Mutations in an antibody Fv directed at a bacterial HEAT repeat protein

The surface that the binder covers is made of helices and the loops that follow them. The target is a bacterial HEAT repeat domain-containing protein, possibly a single domain of it, and the binder is an antibody Fv. The structures and every change in binding described here come from computation, not measurement.

Target: MKQSKQPEGLISVLLDSTAEFGDRHDAAMDLAAYDEPAAEQALLRIALDMSSDGELADEAGHSLWETWRRKGRHDADLVARMHPEARKFFEKPSLS

Starting binder: VH: EVQLVESGGGLVKPGGSLKLSCAASGFTFSDLNMSWVRQTPEKRLEWVAMIRHDGSKKYYPDSVKGRFTISRDNAKNTLYLQMSSLRSEDTAMYYCARDKFSGTLGYWGQGTLVTVSS VL: DIQMTQSPASQSASLGESVTITCLASQTIFIFVAWYQQKPGKSPQLLIYATSLLVDGVPSRFSGSGSGTKFSFKISSLQAEDFVSYYCQQSLLNPLTFGGGTKLEIK

Residues are numbered sequentially along each chain, not by an antibody scheme. The heavy chain mainly meets the target's loops, at Asp16 to Thr18 and at Ser51, while the light chain lies across helical residues including Leu15, Gln41 and Arg45. Each step alters the baseline, the best design so far, and is compared with it.

1. The first mutation puts glutamate in place of heavy Arg52, which rests against target Ser51 and hydrogen bonds to its backbone. This leaves a weaker predicted binder, and the baseline stands. The variant has no reliable pose, but glutamate cannot donate arginine's hydrogen bond and may be repelled by nearby target Asp53.

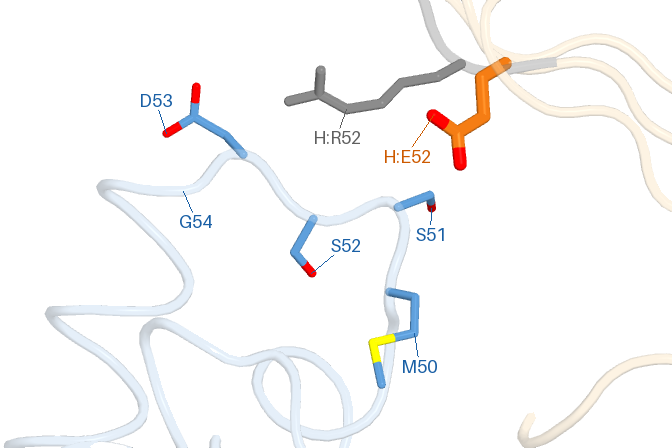
Glutamate in place of heavy Arg52 near target Ser51 and Asp53, with the old side chain gray, the new one orange and target residues blue. These views use one predicted model apiece and draw its polar contacts as dashes; the text goes by what most predictions agree on, which may be fewer bonds.

2. The binder is altered by serine in place of heavy Asn33 and leucine in place of heavy Lys100. The asparagine hydrogen bonds to target Ser51; the lysine forms a salt bridge with target Asp16 and hydrogen bonds with Ser17 and Thr18. The predicted grip is greatly loosened, and both are discarded. No trustworthy pose emerges. Losing the salt bridge is a plausible cause, though the two mutations cannot be separated.

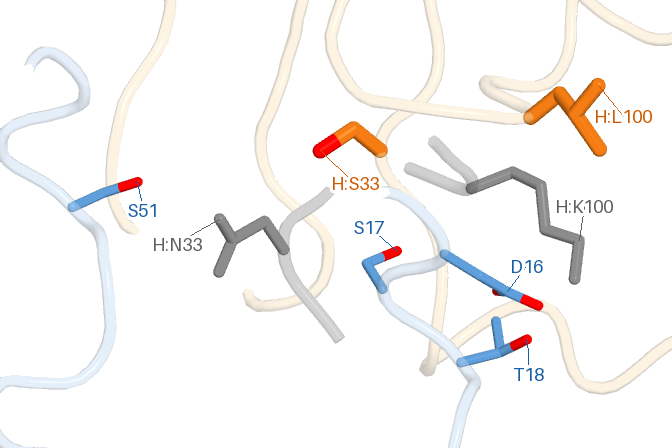
Serine at heavy 33 and leucine at heavy 100, with target Asp16, Ser17, Thr18 and Ser51.

3. Tyrosine is tried in place of light Leu92, which only grazes target Arg45 and Leu48. Following this mutation, predicted binding is sharply reduced, so leucine stays. The binder cannot be placed with confidence; perhaps the space suits leucine but is too tight for an aromatic ring.

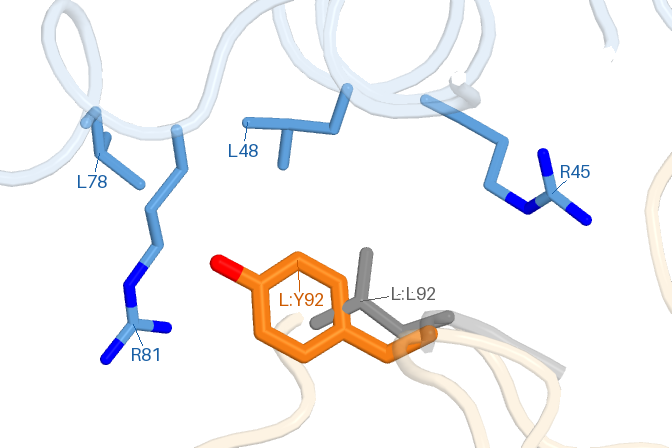
Tyrosine at light 92, overlaid on the baseline pose beside target Arg45 and Leu48.

4. Histidine goes in place of both light Phe30, which lies against target Gln41, Leu44 and Leu78, and light Leu53, which touches target Glu8. The pair leaves a much weaker predicted binder and is dropped. The pose is uncertain. A polar ring probably covers the target's leucines less well than phenylalanine, but either mutation could be responsible.

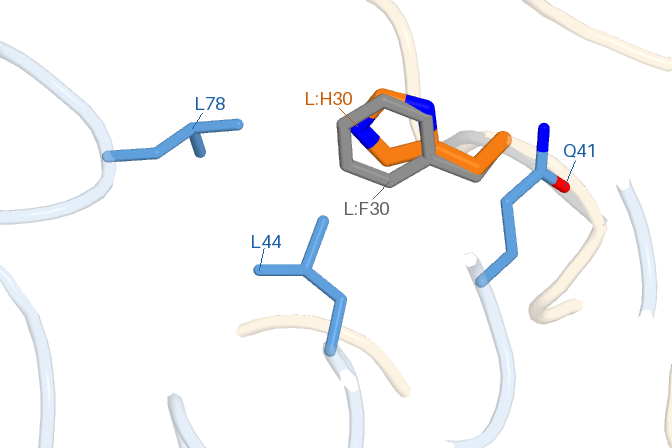
Histidine at light 30, overlaid on the baseline pose near target Gln41, Leu44 and Leu78.

5. The binder receives aspartate in place of heavy Leu32, which leans on target Ser17 and Thr18, and tyrosine in place of heavy Arg52, the partner of target Ser51. Its modelled grip is loosened considerably, and neither is kept. Without a dependable pose, one can only suggest that trading nonpolar contact for charge, losing the arginine again, or both, unsettle the hold on the loops.

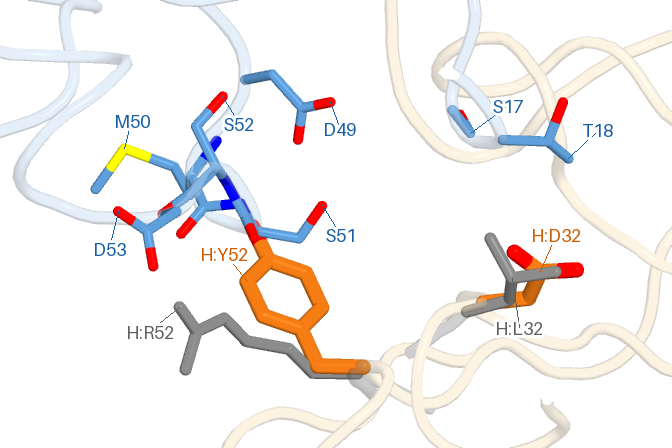
Aspartate at heavy 32 and tyrosine at heavy 52, overlaid on the baseline pose near target Ser17, Thr18 and Ser51.

6. Leucine is put in place of heavy Met50, which brushes target Ser51. Following the mutation, predicted binding is essentially unaltered, and the baseline retains methionine. The leucine makes no lasting contact with the target, which suggests that the original touch contributes little.

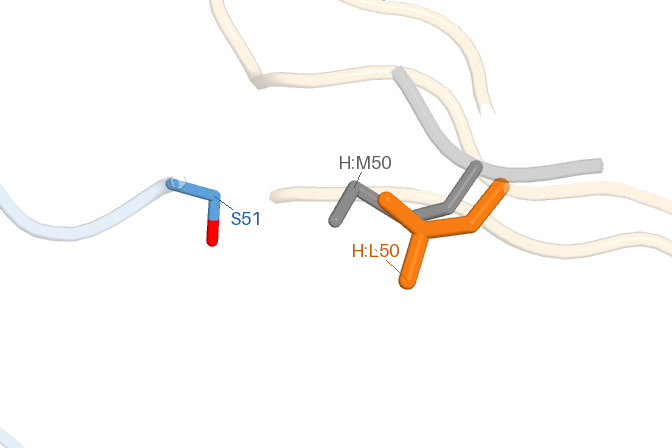
Leucine in place of heavy Met50, near target Ser51.

7. Leucine in place of heavy Gly103 adds a side chain where the binder just reaches target Arg45. It leaves a far weaker predicted binder and is set aside. No convincing pose is found. Glycine takes little room and allows unusual backbone angles, and this loop, CDR-H3, may need either property.

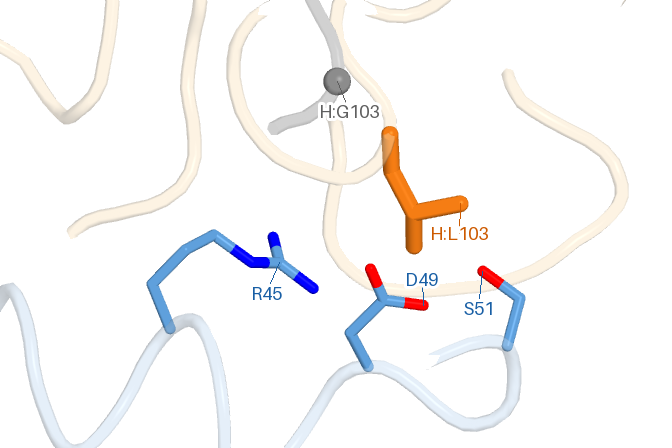
Leucine in place of heavy Gly103, with target Arg45, Asp49 and Ser51.

8. The binder is altered by serine in place of heavy Asp31, which has no steady target contact, and alanine in place of heavy Ser102, which hydrogen bonds to target Arg45 and the backbone of Leu15. Its predicted grip is tightened, and both mutations enter the baseline. Heavy Ser31 stays clear of the target. Heavy Ala102 loses the hydroxyl's bond but keeps the backbone bonds and the contact with Arg45, while heavy Asp99 gains a backbone bond to target Ser17. The hydroxyl thus seems dispensable, and removing a negative charge may suit this acidic target, but neither mutation can be credited alone.

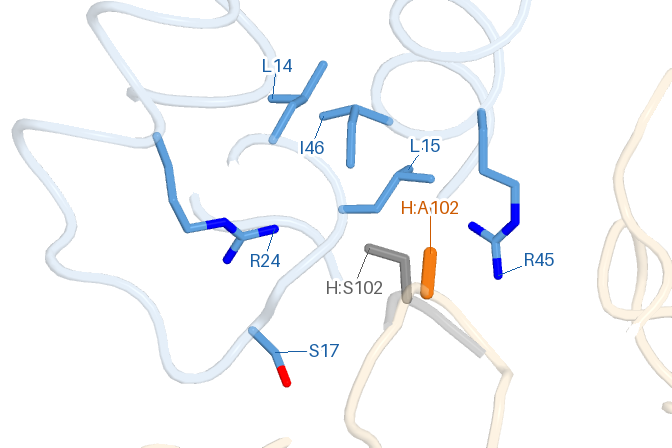
Alanine in place of heavy Ser102, among target Leu15, Ser17 and Arg45.

9. Threonine is tried in place of light Tyr49, a framework residue that hydrogen bonds to target Ser12 and covers Leu15. Following this mutation, predicted binding is reduced, and tyrosine remains. Threonine, apparently too short, reaches neither residue. Heavy Lys100 also loses target Thr18 and light Ile31 loses target Ala38; new heavy-chain contacts with target Met50 and Ser51 seem not to compensate.

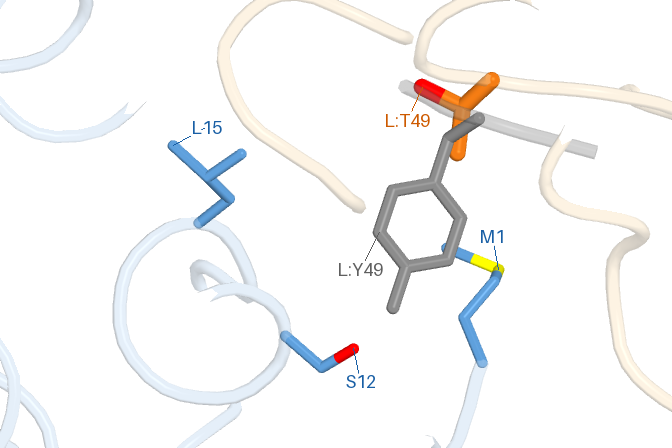
Threonine in place of light Tyr49, with target Ser12 and Leu15.

10. Lysine goes in place of heavy Gly103, at the edge of target Arg45, and aspartate in place of light Phe30, which sits against target Gln41 and Leu44. Together they leave a much weaker predicted binder, and the baseline is unchanged. The pose is unresolved. Lysine brings bulk and like charge toward the arginine, and aspartate puts charge beside a leucine, so either could be at fault.

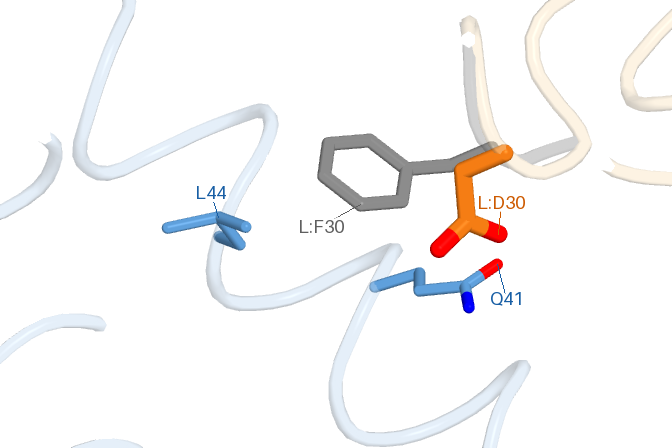
Aspartate at light 30, overlaid on the baseline pose beside target Gln41 and Leu44.

11. The binder is altered by isoleucine in place of heavy Lys57, which makes no persistent contact with the target. Its predicted grip is greatly tightened, and the variant becomes the baseline. The isoleucine settles against target Met50 and Ser51, while heavy Lys100 shifts its packing from target Thr18 to Asp16. A compact hydrophobic side chain probably buries the methionine's surface as a flexible, charged lysine does not.

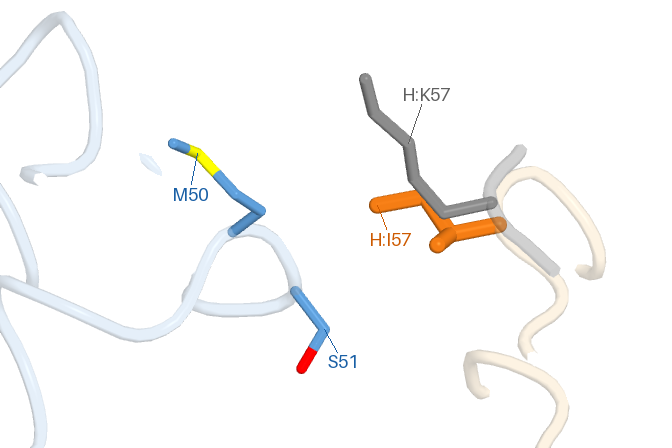
Isoleucine in place of heavy Lys57, beside target Met50 and Ser51.

12. Leucine is put in place of light Phe32, whose ring touches target Leu15, Gln41 and Arg45. Following the mutation, predicted binding is strongly reduced, so phenylalanine is retained. Leucine keeps Gln41 and Arg45 but misses Leu15. Heavy Asp99 loses its bonds to target Ser17 and heavy Ile57 its contact with Ser51, although light Leu93 gains target Leu48 and Arg81. The ring's span, not hydrophobicity alone, appears to seat the binder.

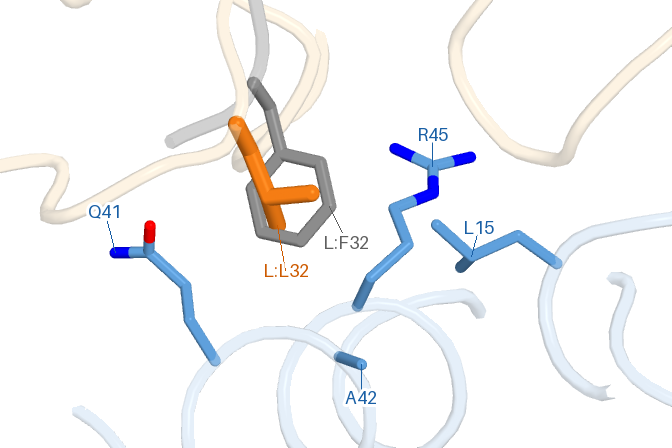
Leucine in place of light Phe32, with target Leu15, Gln41 and Arg45.

13. Aspartate in place of light Phe32, the ring spanning target Leu15, Gln41 and Arg45, is combined with isoleucine in place of light Ala50, which skims Leu15. This leaves a far weaker predicted binder, and neither is carried forward. No firm pose results. Although aspartate could in principle pair with Arg45, losing the ring may suffice to explain the outcome, and isoleucine may add crowding.

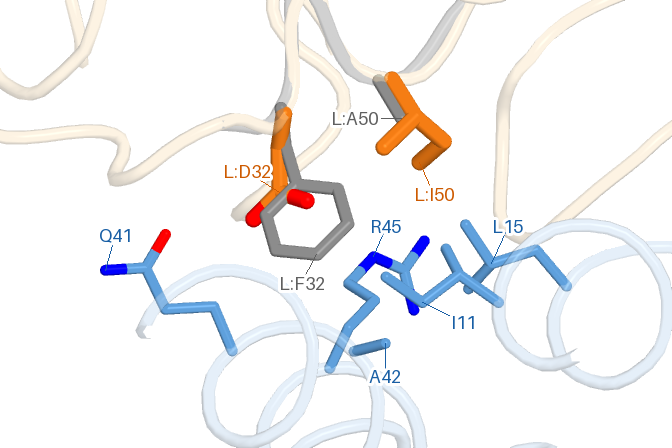
Aspartate at light 32 and isoleucine at light 50, overlaid on the baseline pose near target Leu15, Gln41 and Arg45.

14. The binder is altered by lysine in place of heavy Asp99, which hydrogen bonds to target Ser17 through both side chain and backbone. Its predicted grip is loosened, and the mutation is not kept. The lysine touches Ser17 and forms a salt bridge with target Asp49, but the hydrogen bonds to the serine vanish. Heavy Ala102 gains contact with target Leu15 and loses its bond to Arg45. The new salt bridge seems a poor exchange for bonding to Ser17.

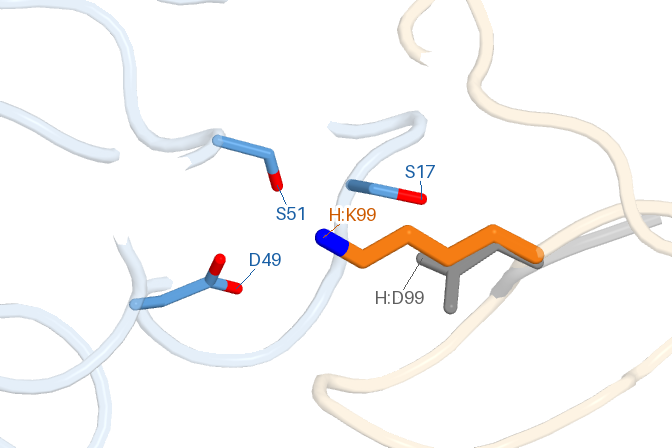
Lysine in place of heavy Asp99, with target Ser17, Asp49 and Ser51.

15. Glutamate is tried in place of heavy Asp99, the same hydrogen-bonding partner of target Ser17. Following this mutation, predicted binding is enhanced, and glutamate joins the baseline. It both hydrogen bonds to Ser17 and lies against it, although heavy Lys100 loses some packing with target Asp16 and heavy Ala102 again loses its bond to Arg45. Since lysine is also longer than aspartate, extra reach seems to help only when the hydrogen-bonding carboxylate is preserved.

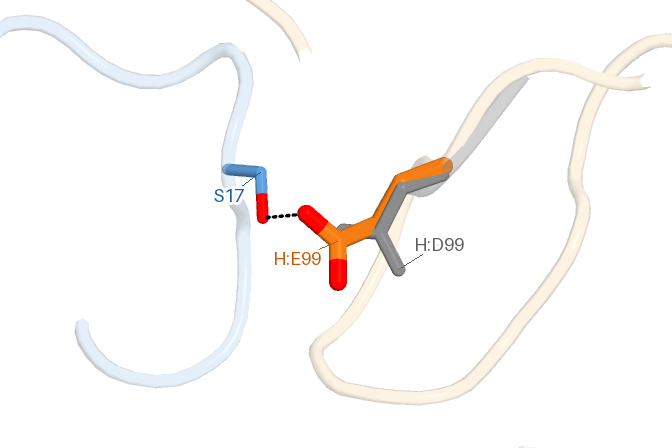
Glutamate in place of heavy Asp99, beside target Ser17.

The best design overall carries heavy Ser31, Ile57, Glu99 and Ala102, with the light chain unchanged. It is predicted to bind far better than the starting design, and its interface is modelled with confidence.

Final binder: VH: EVQLVESGGGLVKPGGSLKLSCAASGFTFSSLNMSWVRQTPEKRLEWVAMIRHDGSIKYYPDSVKGRFTISRDNAKNTLYLQMSSLRSEDTAMYYCAREKFAGTLGYWGQGTLVTVSS VL: DIQMTQSPASQSASLGESVTITCLASQTIFIFVAWYQQKPGKSPQLLIYATSLLVDGVPSRFSGSGSGTKFSFKISSLQAEDFVSYYCQQSLLNPLTFGGGTKLEIK

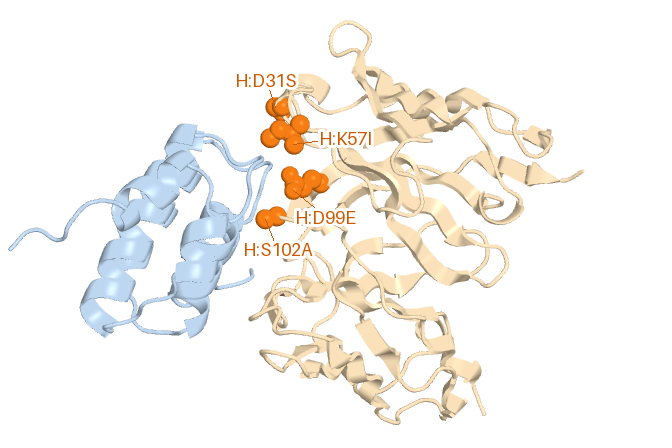
The final complex, with the target pale blue, the binder pale orange and side chains that differ from the start as orange spheres.

On the target's loops, the predictions favor glutamate at heavy 99 for Ser17, a hydrophobic isoleucine at heavy 57 beside Met50 and Ser51, and arginine at heavy 52 to bond with the Ser51 backbone. On the helices, they favor aromatic reach: phenylalanine at light 32 across Leu15, Gln41 and Arg45, and tyrosine at light 49 for Ser12 and Leu15. Alanine serves at heavy 102, where the backbone does the bonding. Heavy Lys100, paired with target Asp16, and light Phe30, against target Leu44, also appear worth keeping, though both are mutated only alongside other residues. The predictions disfavor shrinking the aromatics at light 32 and 49, reversing the charge at heavy 52 or 99, and adding bulk at heavy 103 or light 92, where a slight contact does not imply spare room.